Side-chain swaps in a minibinder against a YwqI/YxiC family protein

The target was a YwqI/YxiC family protein from Metabacillus mangrovi: MPDIKLEHTGVMKQLEDMEKALSRIVIESPDEISLGENKLAYTDAWLASEQLVKELLEQYVQAVKQNIEDTKANITHLKEQDEAIAAK

The starting design was a 69-residue minibinder: MSKLAKLLIKWSEIMAEENKLLAQIPKLFPNGNGSLIEQVSLLIKLFKTLKKKRSILKKIIKAEKKEKE

Backbone model:
């Protein structure tokens, strides 16, 4: 069986890499690009759709980031337990 | 085919791609049926599709403004 310390390090790296990839997702608000009073009706629908997708994506990015952080904390607690046992 | 018509066709193709990706959301969320890797990959793909949509939308708005002037 692999050493749990080696598996812990590999899983932490993978979690950190995933978190970094999510952090590169930066979504600007859809700009109403000076269209105020003269915009077309389907332009409004498209801008509203863009805002909805942005909000959905941001919501899921935050949820996955939280799950990654929770997983990292659980793995850290496991490592601390193993180190306490080894120190005895 | 007009420039605006070509842009609207591209928009429709990108919307179809986005809808396919969005349809994967309930399969990977919220019950955790997808692994973290699968969830991250889907979110990155959605982000790339959103950037494509933003680029096309800007071109459509610009083309429509030009016609109005």
């Amino acid at each position: 069986m692999p050493d749990i310390k080696l598996e812990h390090t590999g899983v932490m790296k993978q979690l950190e890499d995933m978190e970094k990839a999510l952090s590169r997702i930066v979504i600007e608000s859809p700009d109403e690009i000076s269209l105020g009073e003269n915009k077309l009706a389907y332009t409004d629908a498209w801008l509203a759709s863009e805002q909805l997708v942005k909000e959905l994506l941001e919501q899921y990015v935050q949820a996955v980031k939280q799950n990654i952080e929770d997983t990292k904390a659980n793995i850290t607690h496991l490592k601390e337990q193993d180190e306490a046992i080894a120190a005895k | 085919m007009s420039k605006l018509a070509k842009l609207l066709i591209k928009w429709s193709e990108i919307m179809a791609e986005e809808n396919k990706l969005l349809a994967q959301i309930p399969k990977l969320f919220p019950n955790g049926n997808g692994s973290l890797i699968e969830q991250v990959s889907l979110l990155i793909k959605l982000f790339k599709t959103l950037k494509k949509k933003r680029s096309i939308l800007k071109k459509i708005i610009k083309a429509e403004k030009k016609e109005k002037e």

The site was a long, largely hydrophobic surface. Target Met18, Leu22, Tyr60 and Val64 lay toward one end, the loop from Ile25 to Glu28 and the charged Glu50 near the middle, and Leu40, Tyr42 and Trp46 at the other end. The binder's second helix ran along this surface, supported by its first.

All structures and outcomes here reflect how a computational model saw the interface, and none was measured. Each mutant was made from and compared with the reference, the best design up to that point.

The first mutant was L43E/K53E/E64D. Binder Leu43 had sat among target Leu22, Leu57, Tyr60, Val61 and Val64, while Lys53 formed a salt bridge with target Glu50, and Glu64 met target Leu40 and hydrogen-bonded to Tyr42. The mutant ranked far lower and could not be placed reliably on the target. A buried carboxylate, repulsion from Glu50 and the shorter reach of aspartate could each have contributed.

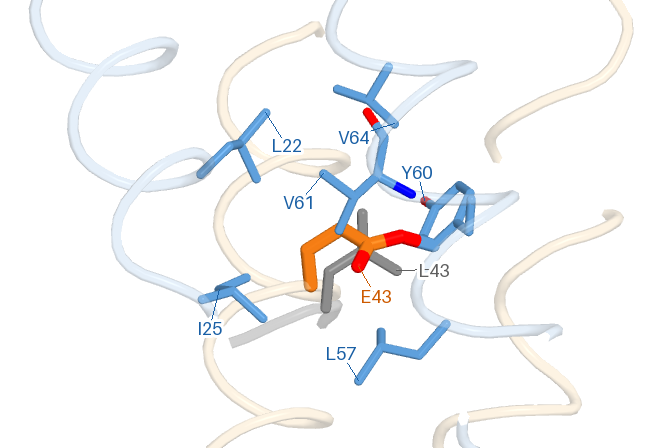
L43E, with the old side chain in gray, the new one in orange, and target residues including Leu22, Tyr60 and Val64 in blue. The close-ups each come from a single predicted structure, whose polar contacts are dashed; the text follows the consensus of the predictions, so the two can differ.

In I61V/K65E, binder Ile61 had packed against target Leu35 and Thr43, whereas Lys65 had no regular partner. The ranking hardly moved. Val61 kept only Leu35, and Glu65 grazed target Leu35 and Gly36, suggesting that the Thr43 contact was dispensable.

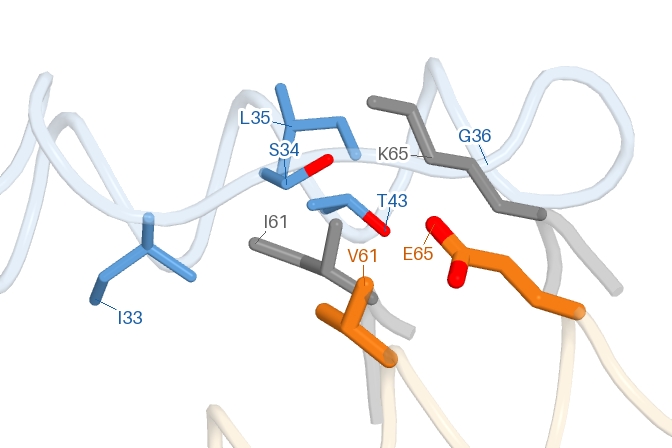
I61V/K65E beside target Leu35, Gly36 and Thr43.

R54A/L57M/E64A replaced binder Arg54, which had paired with target Glu50, rested on Pro30 and hydrogen-bonded to the Glu28 backbone. Binder Leu57 had covered target Trp46, and Glu64 had engaged Leu40 and Tyr42. The modelled interaction became much weaker. Met57 retained Trp46, but Ala54 only brushed it and Ala64 had no lasting contact. Binder Ile60 also left Trp46, while binder Ile25 gained target Leu56. Loss of the polar links was the likeliest cause, although the swaps were not separated.

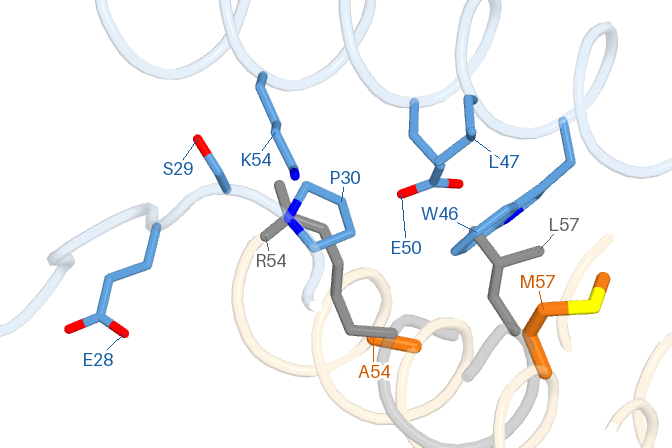
R54A/L57M with target Glu28, Pro30, Trp46 and Glu50.

Next came I37H/I60L/K65M, where binder Ile37 had touched target Met18, Ile60 had touched Trp46, and Lys65 was free. Predicted binding was essentially unchanged. His37 and Leu60 kept the same partners and Met65 found none, so these positions appeared fairly permissive.

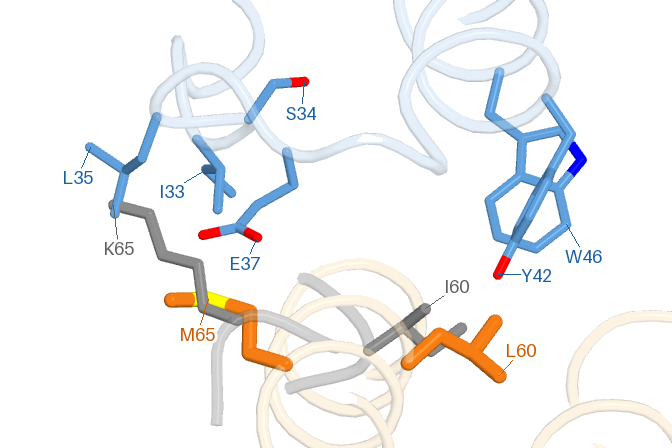
I60L/K65M near target Leu35, Tyr42 and Trp46.

L46Y/F47L altered binder Leu46, in slight contact with target Leu57, and Phe47, which lay across target Ile25, Val26 and Ile27. The modelled interface deteriorated sharply, leaving no dependable arrangement of the chains. Leucine may have fitted the loop less well than a flat ring, or tyrosine may have crowded its surroundings.

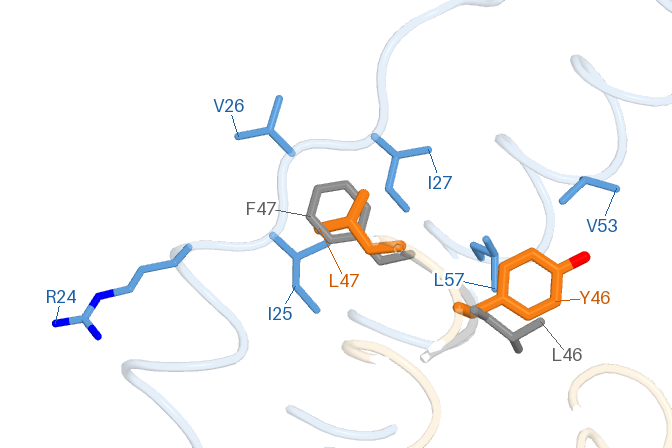
L46Y/F47L with target Ile25, Val26, Ile27 and Leu57.

In V40I/L43I, binder Val40 had rested on target Met18 and Leu22, beside Leu43 in its hydrophobic cluster. This mutant was predicted to bind worse. Ile43 kept all of the leucine's partners and Ile40 added target Val64, but binder Leu36 lost Met18. Extra bulk at position 40 or branching near the backbone at 43 may have hindered close seating of the helix.

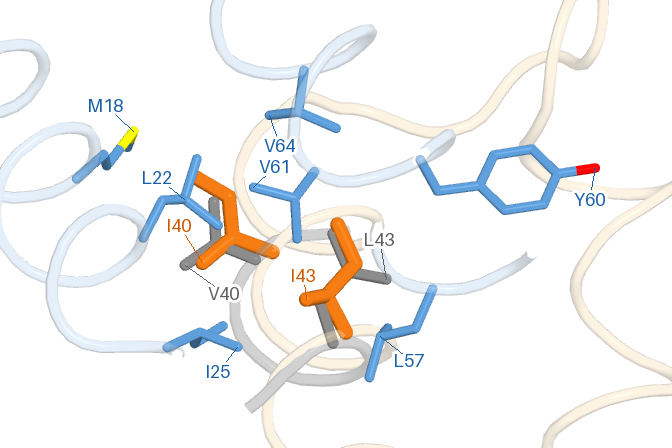
V40I/L43I among target Met18, Leu22, Tyr60 and Val64.

F29Q/L50V changed Phe29 in the binder's loop, which had leaned on target Tyr60 and Val64, and Leu50, which had met target Ile27. The result ranked level with the reference. Gln29 made a backbone hydrogen bond with target Asn67, and Val50 still reached Ile27. New packing of binder Leu28 on target Ala63 and Val64, and of binder Leu57 on Ile33, perhaps offset the missing ring.

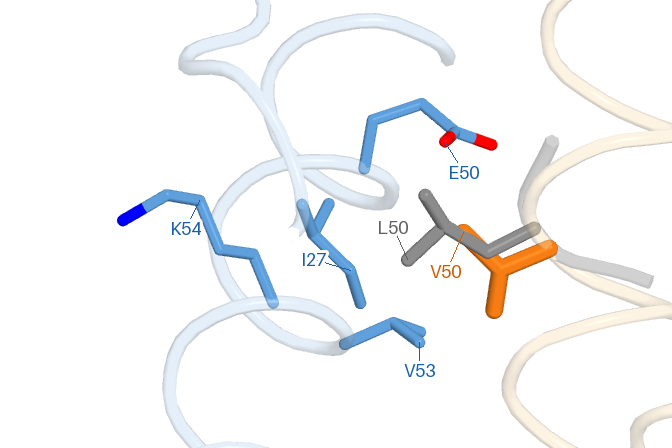
L50V with target Ile27, Glu50, Val53 and Lys54.

L8K/L43A removed binder Leu8 from target Trp46 and Leu43 from the cluster around target Tyr60. The modelled interface improved, and this mutant replaced the starting design as the reference. Lys8 had no persistent contact and Ala43 touched only Tyr60, yet binder Phe29 gained target Ala63, Leu36 gained Asn67, and Gln39 formed a backbone hydrogen bond with Tyr60. A small, helix-favoring alanine may have let its neighbors settle against the target, though a contribution from L8K could not be excluded.

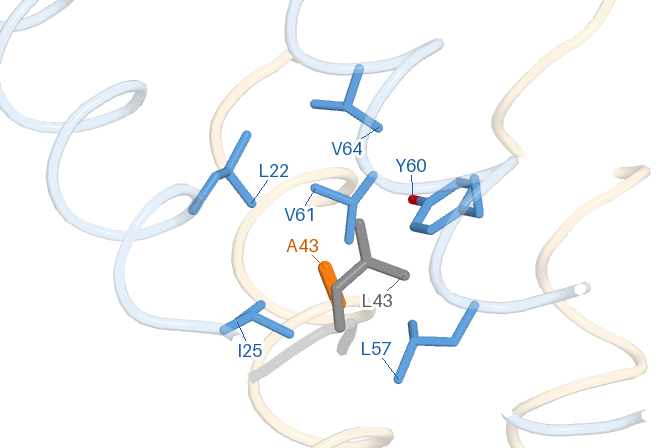
L43A facing target Leu22, Leu57, Tyr60 and Val64.

On this background, L46K/L50V exchanged the binder leucines lying against target Leu57 and Ile27, respectively. By the model, binding became much less likely. Lys46 still met Leu57, but Val50 only skimmed target Ile27, Glu50 and Val53, and binder Glu18 lost Val53. Since L50V had been tolerated in another combination, suspicion fell on a charge beside hydrophobic Leu57, alone or together with the smaller valine.

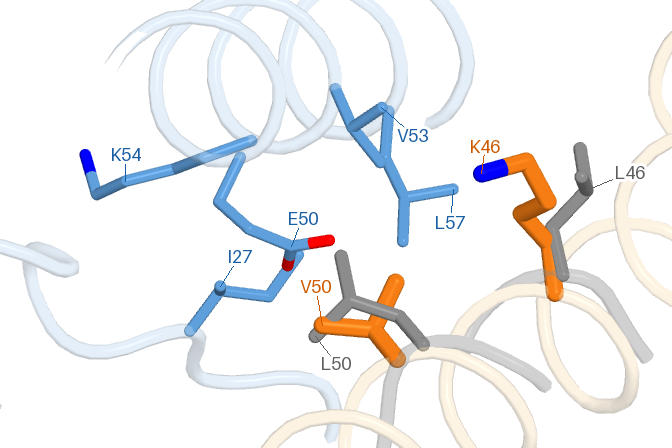
L46K/L50V near target Ile27, Val53 and Leu57.

W11V/Q39W/F47I involved binder Trp11, then lightly touching target Trp46 and Glu50, and Phe47 on the target loop. Gln39 had packed against target Val64 and hydrogen-bonded with Tyr60 and Asn67. The ranking fell steeply, and no trustworthy complex emerged. Tryptophan may have been too large at position 39, and position 47 had again lost its ring, but the effect of W11V remained unknown.

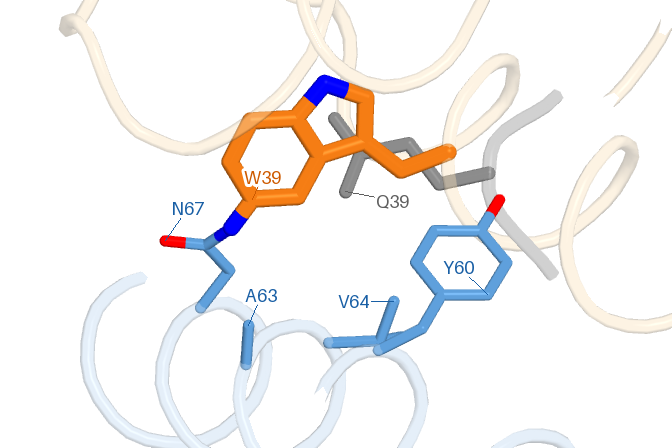
Q39W with target Tyr60, Ala63, Val64 and Asn67.

Q39E/I44L changed the same glutamine along with binder Ile44, at the fringe of target Ala21 and Ile25. The modelled interaction was about as strong as before. Glu39, similar in shape to glutamine, preserved its contacts, and Leu44 packed more fully on Ala21 and Ile25 without evident benefit.

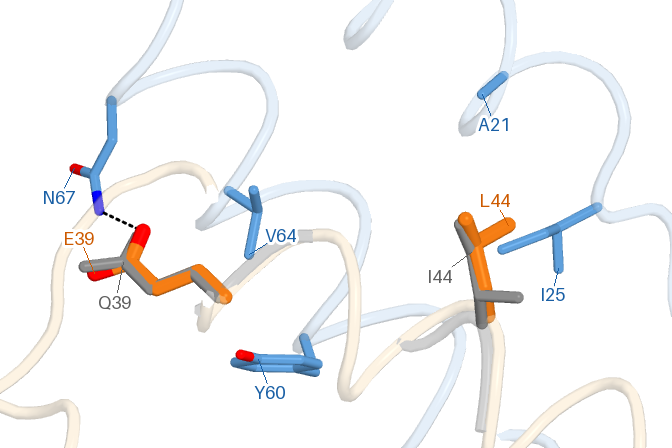
Q39E/I44L with target Ala21, Ile25, Tyr60 and Asn67.

In Q39R/V40L/E64H, binder Gln39 had engaged target Tyr60, Val64 and Asn67, Val40 had met Met18 and Leu22, and Glu64 had met Leu40 and Tyr42. Predicted binding was far worse. The binder lay differently, with Arg39 paired to target Glu50, its Leu40 on target Val53, and His64 against target Ile4, Leu78 and Asp82. These contacts probably reflected loss of the original fit, which could not be traced to one swap.

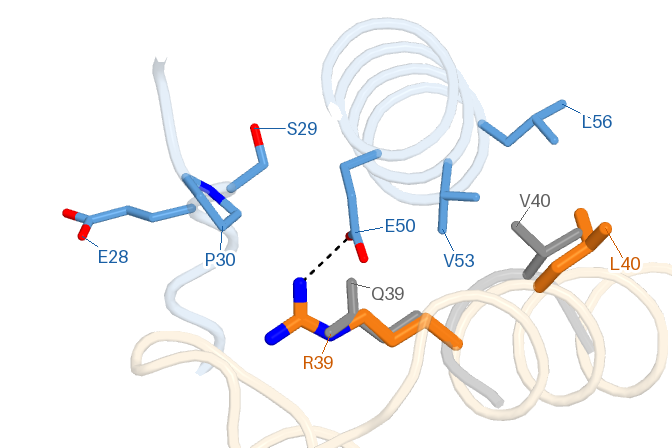
Q39R/V40L near target Glu50 and Val53, with the old binder superimposed on the new pose.

L50M/I61V/K65E altered binder Leu50 on target Ile27, Ile61 on Leu35, and Lys65 at the edge of Asn38. No appreciable change in rank followed. Met50 extended to target Val53 and Lys54 while the other positions kept their partners, so a wider reach alone seemed to offer little.

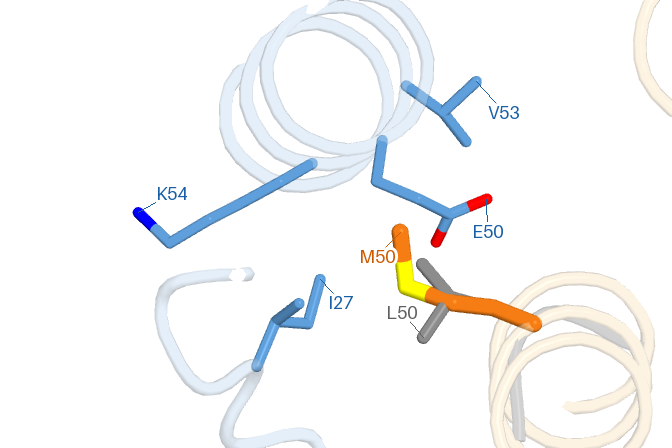
L50M beside target Ile27, Val53 and Lys54.

In E17K/F29L/L57F, binder Glu17 had been clear of the target, Phe29 had touched target Tyr60 and Ala63, and Leu57 had covered Trp46. The mutant was predicted to bind better and became the reference. Lys17 stayed free, Leu29 kept Tyr60, and Phe57 spanned target Tyr42 and Trp46. Binder Arg54 also gained Trp46, and Ile61 moved from target Leu35 to Leu40. Fuller aromatic packing by Phe57 was a plausible explanation, although that swap was never tested alone.

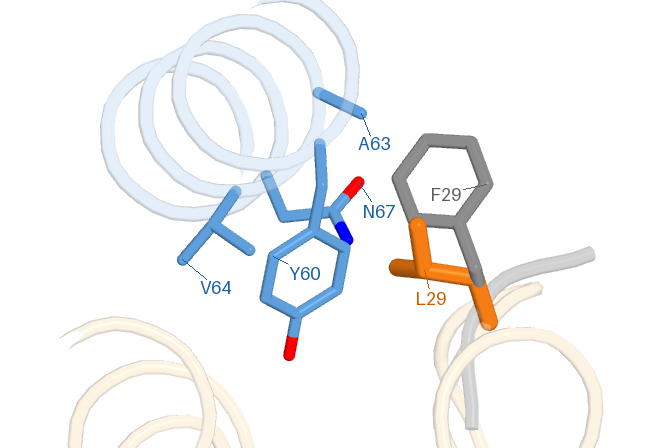
F29L near target Tyr60, Ala63, Val64 and Asn67.

K45D/F47H replaced binder Lys45, which lacked a stable contact, and Phe47 on target Ile25, Val26 and Ile27. The modelled interface held steady. Asp45 remained unengaged, while His47 packed on target Ile25 and hydrogen-bonded to the Val26 backbone; the binder's own Ile25 gained target Leu56. Unlike leucine or isoleucine, histidine kept a flat ring, and its hydrogen bond may have compensated for reduced packing.

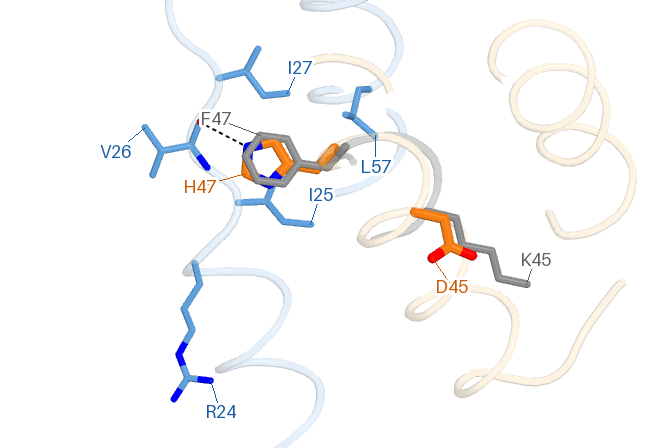
K45D/F47H with target Ile25, Val26 and Ile27.

E18R/L28S/K58F changed binder Glu18, which rested on target Val53 near the like-charged Glu50, together with Leu28, which grazed Tyr60, and the unengaged Lys58. It ranked much lower. Arg18 kept Val53, Ser28 lost contact, and Phe58 reached target Ser34, Leu35 and Trp46. These contacts did not explain the decline.

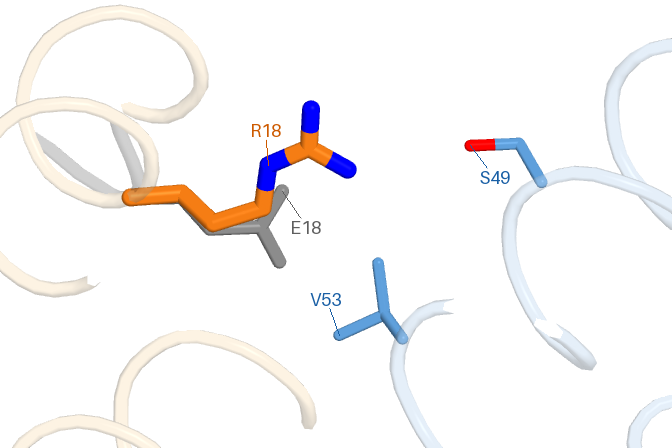
E18R beside target Ser49 and Val53.

The best design overall carried L8K/E17K/F29L/L43A/L57F, ranked higher than the start and had a confidently predicted interface: MSKLAKLKIKWSEIMAKENKLLAQIPKLLPNGNGSLIEQVSLAIKLFKTLKKKRSIFKKIIKAEKKEKE

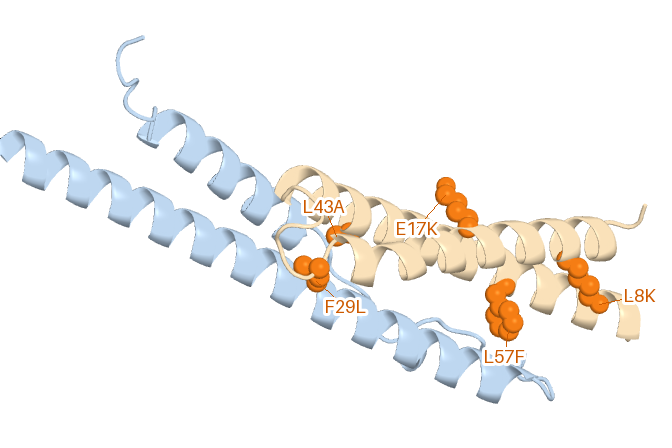
The final complex, with the target in pale blue, the binder in pale orange and side chains that differ from the start as orange spheres.

Taken together, the predictions favored a closely fitting hydrophobic face on the binder's second helix. This meant Leu36 and Val40 near target Met18, a small alanine at 43 against Tyr60, leucine at 46, and leucine or methionine at 50 over target Ile27. They also favored a flat ring at 47 on the target loop and, with the swaps that accompanied it, phenylalanine at 57 against Tyr42 and Trp46. The preferred polar links came from glutamine or glutamate at 39 to target Asn67, Lys53 and Arg54 to Glu50, and Glu64 to Tyr42. Binder positions 37, 44, 45, 60, 61 and 65 tolerated the swaps tried. The features to avoid, each inferred from combined swaps, were charge at 43 or 46, added bulk at 39, 40 or 46, isoleucine at 43, an aliphatic residue at 47, and shortened or charge-reversed side chains at 53, 54 and 64.